The target was an archaeal Roadblock/LAMTOR2 domain-containing protein.

Target sequence: MIERTAEVSQKAVERINKLLKEENYPGNIDILLIDRFGNLVAQRIRYSDIEEAMESTFTLIASCNTISKTFAQGDATECIIRGEKGYIIAVEVEPTILVAAGIPDRQLGIMLQRLRSTAKKIKKIIEEDAMEKVTV

Starting minibinder sequence: SLEEIIGKNQRLITLLTIAIGLLTIDLTRTIKQLAEDNGENAEELKEEIELIEEQIKAAQGRLARVIEAQKKAIAQL

All structures and binding outcomes described here were computed, and none was measured.

Round 1 introduced p.Asp26Asn into the binder, and the predicted effect was positive. In helix 1, Asp26 had hydrogen-bonded to target Thr66 and rested against it; Asn26 kept the hydrogen bond. Nearby, binder Leu23 gained contact with target Ala62, and binder Arg29 gained a hydrogen bond to the Thr66 backbone. A neutral amide may be easier than a carboxylate to bury against this uncharged patch. This design became the running best.

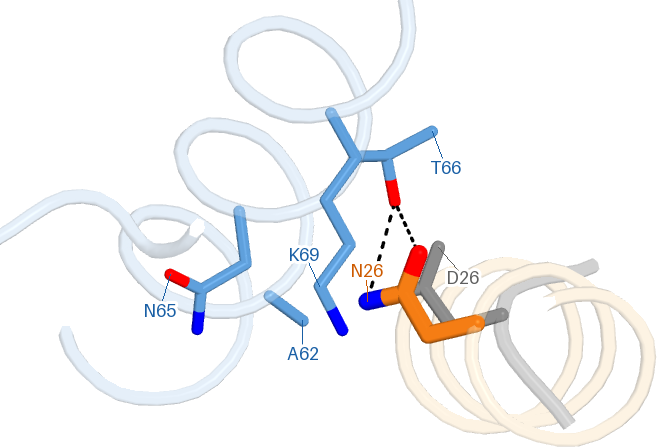
Close-up of p.Asp26Asn near target Ala62, Asn65, Thr66 and Lys69, with the old side chain gray, the new one orange and target residues blue. These views use one predicted model apiece and draw its polar contacts as dashes; only those that persist from model to model count as bonds in the text.

In round 2, p.Glu48Tyr + p.Glu54Val, both in binder helix 2, ranked lower than the running best. Glu48 had formed a salt bridge with target Lys69, though close to the like-charged Asp75. Tyr48 hydrogen-bonded to both and leaned on Lys69. Val54 retained the contact of Glu54 with target Phe37 and added Thr5, while binder Arg62 lost its packing against target Gly38. The missing salt bridge may have outweighed the gains, but neither substitution was tested alone.

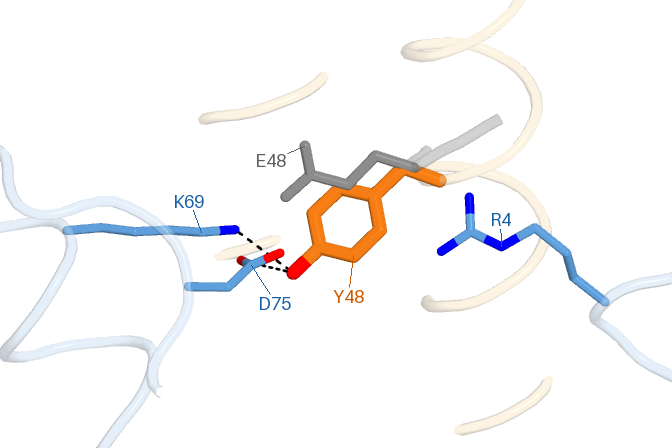
The p.Glu48Tyr substitution with target Arg4, Lys69 and Asp75.

Round 3 tested p.Ala19Leu, which was strongly disfavored by the calculation. Ala19, in binder helix 1, had nestled against target Phe58 and Thr59, whereas Leu19 touched only Phe58. Binder Leu22 also lost target Thr66, and binder Leu23 lost Phe58 and Ala62. The larger side chain probably propped the helix away from the target.

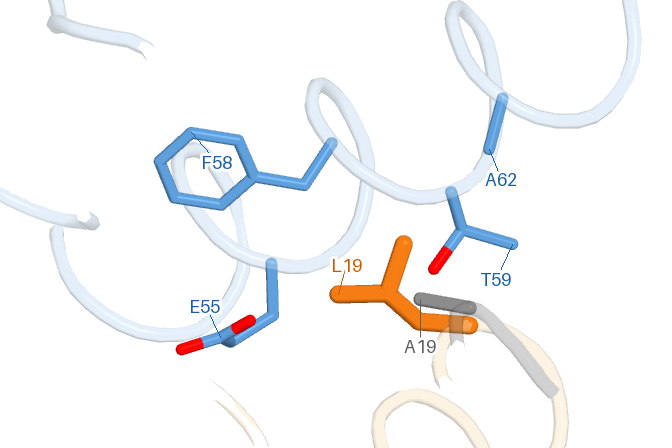
The p.Ala19Leu substitution with target Glu55, Phe58, Thr59 and Ala62.

With p.Arg62Lys + p.Arg65Met in round 4, predicted binding was greatly reduced. From binder helix 2, Arg62 had hydrogen-bonded to the backbone of target Phe37, packed against Gly38 and Glu55, and formed a salt bridge with Glu55. Lys62 kept the salt bridge and bonded to the Phe37 and Gly38 backbones, but lost the packing. Met65 reached target Met1, where Arg65 had lacked a stable partner, and binder Ala59 lost target Phe58. Lysine may fill this site less well than the broad guanidinium group, although Met65 could also have contributed.

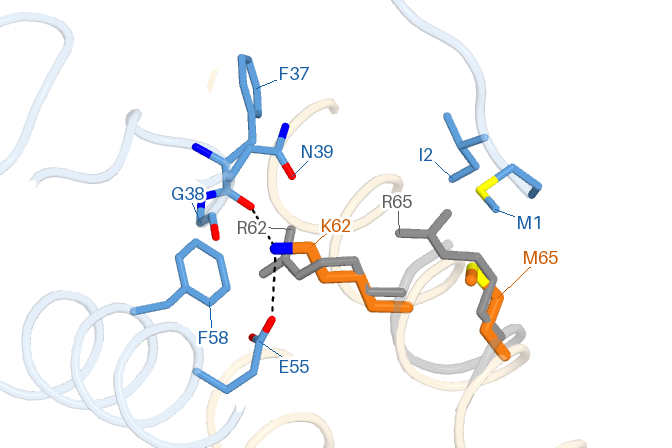
The p.Arg62Lys + p.Arg65Met substitutions with target Met1, Ile2, Phe37, Gly38, Asn39, Glu55 and Phe58.

Round 5 made the substitution p.Glu53Gln, and predicted binding was essentially unchanged. Neither side chain at this position in binder helix 2 engaged the target consistently, so its charge apparently mattered little. The running best kept Glu53.

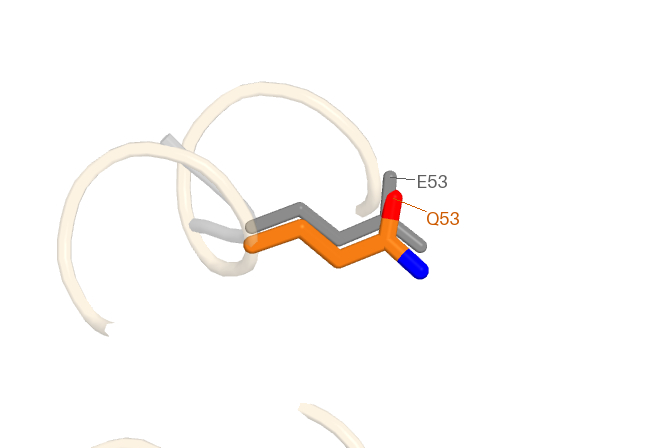
The p.Glu53Gln substitution, with no target residue near enough to be drawn.

In round 6, p.Gly61Ser + p.Arg62Lys came out far behind in the prediction. Binder position 61 had no lasting target contact as either glycine or serine. Lys62 again made its backbone hydrogen bonds and the salt bridge to target Glu55 without arginine's packing, and binder Ala59 again lost target Phe58. The same pattern with a different accompanying substitution pointed to lysine as the likely cause, without isolating it.

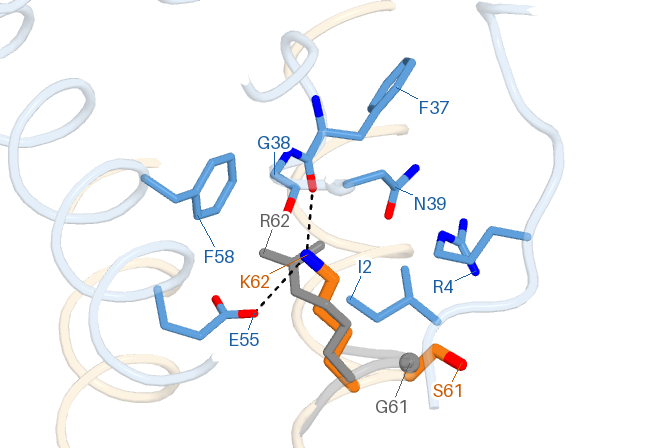
The p.Gly61Ser + p.Arg62Lys substitutions with target Ile2, Arg4, Phe37, Gly38, Asn39, Glu55 and Phe58.

The predicted effect of p.Arg62Glu in round 7 was strongly negative. The variant could not be placed on the target with confidence, so its contacts could not be interpreted. Glutamate would be expected to repel target Glu55, arginine's former partner, and could not donate the hydrogen bond to the Phe37 backbone.

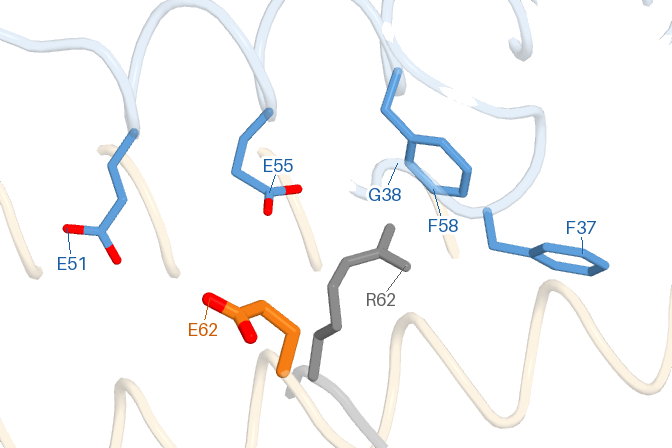
The p.Arg62Glu substitution with target Phe37, Gly38, Glu51, Glu55 and Phe58.

Round 8 examined p.Asn26Val, which ranked lower. Valine made nonpolar contact with target Thr66 and Lys69 but could not reproduce asparagine's hydrogen bond to Thr66, and binder Arg29 lost its bond to the Thr66 backbone. Together with round 1, this suggested a preference for a side chain that was polar yet neutral.

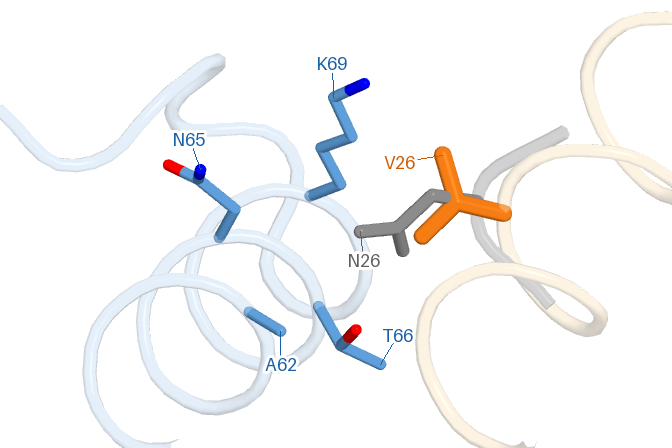
The p.Asn26Val substitution with target Ala62, Asn65, Thr66 and Lys69.

In round 9, p.Arg62Ala ranked far lower. Alanine sustained none of arginine's interactions with target Phe37, Gly38 and Glu55. Binder Glu54 also lost Phe37, while binder Arg29 picked up a contact with target Lys69. Because no opposing charge was introduced, the result indicated that arginine itself contributed substantially to predicted binding.

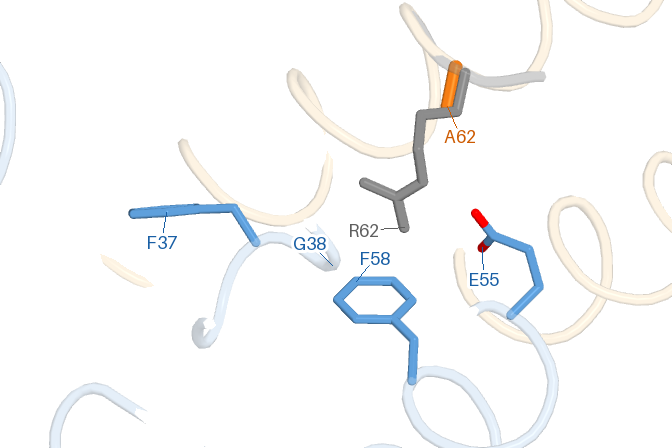
The p.Arg62Ala substitution with target Phe37, Gly38, Glu55 and Phe58.

Round 10 combined p.Ala19Glu + p.Glu54Gln, and the calculation strongly disfavored the pair. Glu19 kept target Phe58, lost Thr59 and brought a negative charge close to target Glu55. Gln54 lay against target Phe37 as Glu54 had. Binder Leu23 lost target Phe58 and Ala62, and binder Leu51 lost target Arg36, although binder Gln55 and Arg62 gained packing on Arg36 and Phe58, respectively. The resemblance to round 3 suggested crowding at position 19, perhaps worsened by repulsion, but an effect of Gln54 was not excluded.

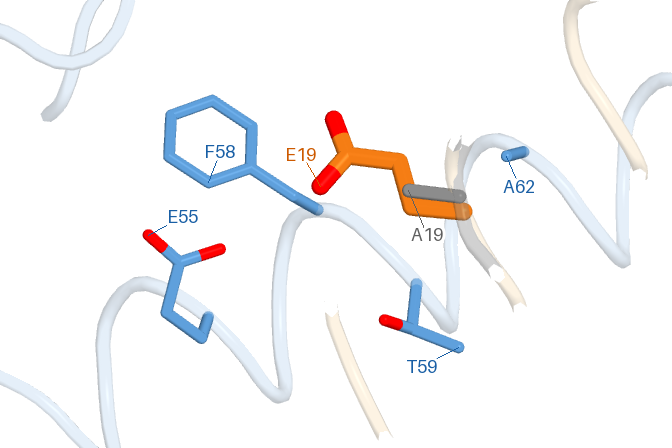
The p.Ala19Glu substitution with target Glu55, Phe58, Thr59 and Ala62.

For p.Leu16His in round 11, predicted binding was sharply reduced. Leu16, in binder helix 1, had rested on target Glu55; histidine preserved that contact and added a hydrogen bond to it. The contacts did not explain the loss. A polar ring may be costly to bury at this position.

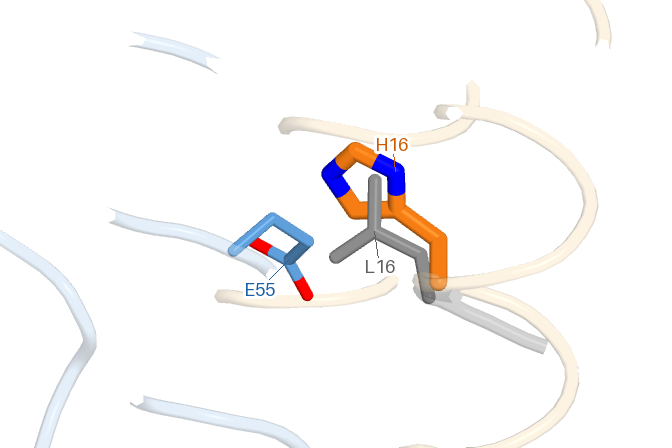
The p.Leu16His substitution with target Glu55.

In round 12, p.Leu51Glu came out behind in the prediction. Leu51, in binder helix 2, had lain against the target loop residues Arg36 and Phe37. Glu51 stayed against Arg36 and formed a salt bridge with it, but left Phe37 and approached target Glu94. Repulsion from Glu94 and the cost of partly burying a charge may have outweighed the new ion pair.

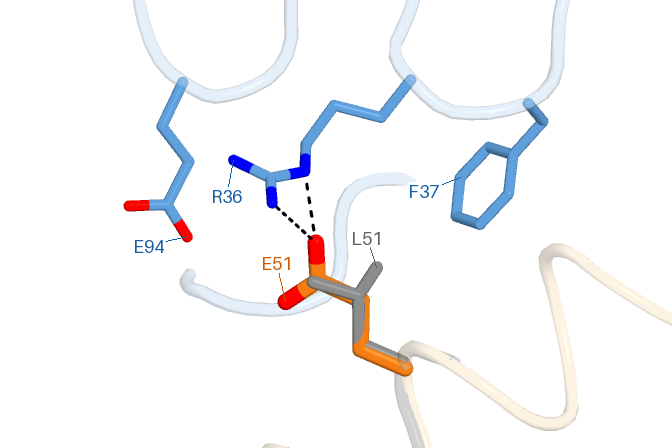
The p.Leu51Glu substitution with target Arg36, Phe37 and Glu94.

In round 13, p.Lys32Gly + p.Leu51Ile came out ahead in the prediction. Position 32, in binder helix 1, had no persistent target contact before or after. Ile51 remained against target Arg36 and, like Glu51, gave up Phe37, but it added no charge. These contacts did not account for the gain, which could not be assigned to either substitution. Both were carried into the running best.

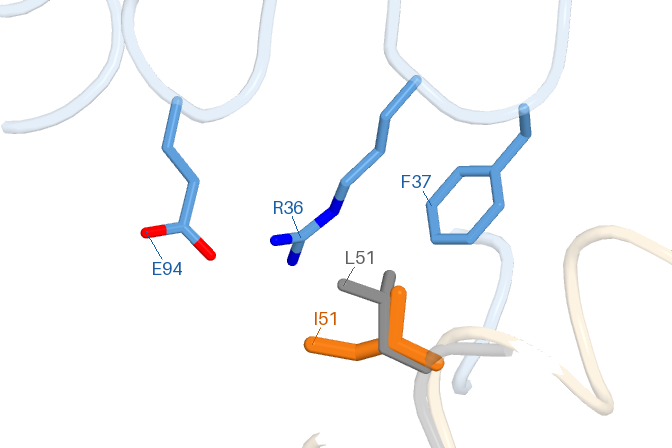
The p.Leu51Ile substitution with target Arg36, Phe37 and Glu94.

Round 14 introduced p.Ile18Thr, and predicted binding was improved. Both side chains at this position in binder helix 1 packed against target Thr59, so the contacts offered no clear explanation. Threonine is branched like isoleucine but smaller and more polar, which may suit a hydroxyl-bearing neighbor. It was retained in the running best.

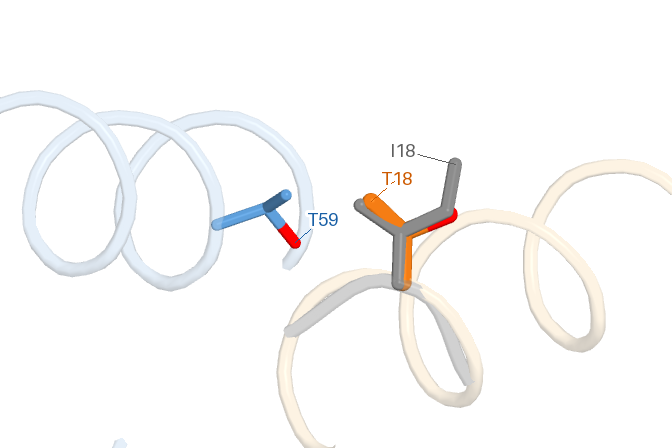
The p.Ile18Thr substitution with target Thr59.

The predicted effect of p.Leu15Ile in round 15 was negative. Leu15, in binder helix 1, had spanned target Glu55 and Ser56, with a backbone hydrogen bond to Thr59. Isoleucine kept that bond and the Glu55 contact but no longer reached Ser56. Branching closer to the backbone probably made it a poorer fit.

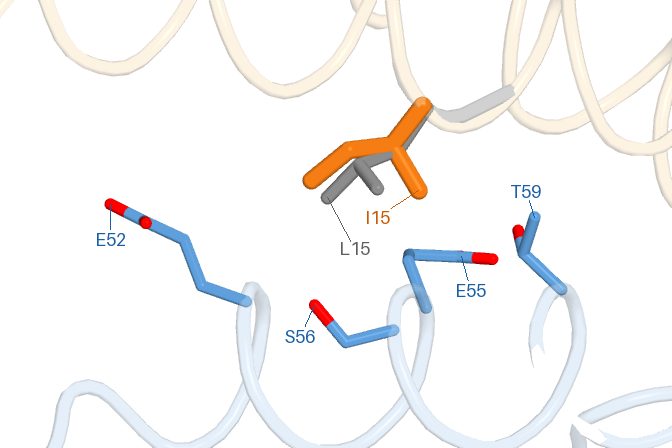
The p.Leu15Ile substitution with target Glu52, Glu55, Ser56 and Thr59.

In round 16, p.Leu16Val + p.Leu22Phe, both in binder helix 1, ranked about level with the running best. Val16 still touched target Glu55. Phe22 covered target Ala62, Ser63 and Thr66 as leucine had, and added a backbone hydrogen bond to Thr66, while binder Arg62 lost its packing against target Gly38. Both positions may tolerate other hydrophobic residues, or the two effects may have canceled. The pair was not carried forward.

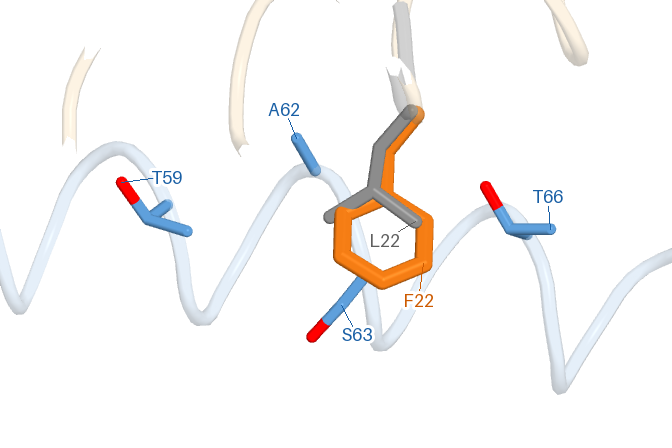
The p.Leu22Phe substitution with target Thr59, Ala62, Ser63 and Thr66.

The best design overall was that of round 14, carrying p.Ile18Thr + p.Asp26Asn + p.Lys32Gly + p.Leu51Ile. It ranked far higher than the starting design, and its interface was predicted with confidence.

Final minibinder sequence: SLEEIIGKNQRLITLLTTAIGLLTINLTRTIGQLAEDNGENAEELKEEIEIIEEQIKAAQGRLARVIEAQKKAIAQL

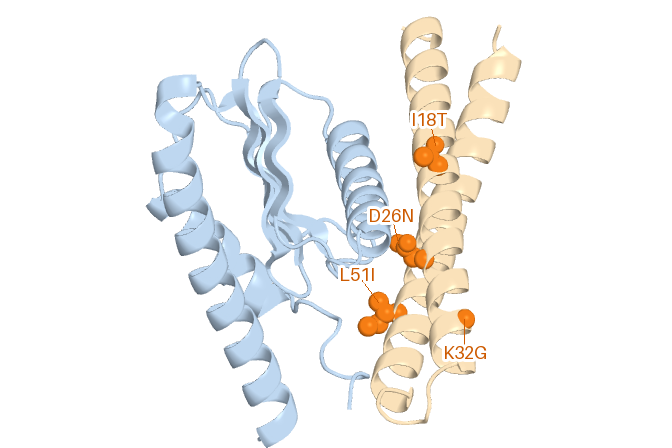
The whole final complex, with the target pale blue, the binder pale orange and side chains that differ from the start shown as orange spheres.

The predictions favored a binder whose first helix lay closely along the target from Glu51 to Thr70. On that binder helix, they preferred a small alanine at 19 against target Phe58 and Thr59, leucine at 15, threonine at 18 and a neutral hydrogen-bonding asparagine at 26 facing target Thr66. Hydrophobic residues appeared suitable at binder positions 16 and 22. Binder Lys8 and Arg11 paired with the acidic target patch of Asp49, Glu51 and Glu52, while binder Leu12, Leu23 and Arg29 supplied further contacts, although none of these was varied.

On the second binder helix, the predictions most clearly favored Arg62, which linked the target's Phe37–Gly38 loop to Glu55; every design lacking it ranked far lower. They were also consistent with an aliphatic residue at binder position 51 against target Arg36 and with keeping binder Glu48 opposite target Lys69. The changes to avoid, by these calculations, were larger side chains at 19, isoleucine at 15, histidine at 16, valine at 26 and acidic residues at 51 or 62. An added hydrogen bond or salt bridge did not by itself ensure better predicted binding.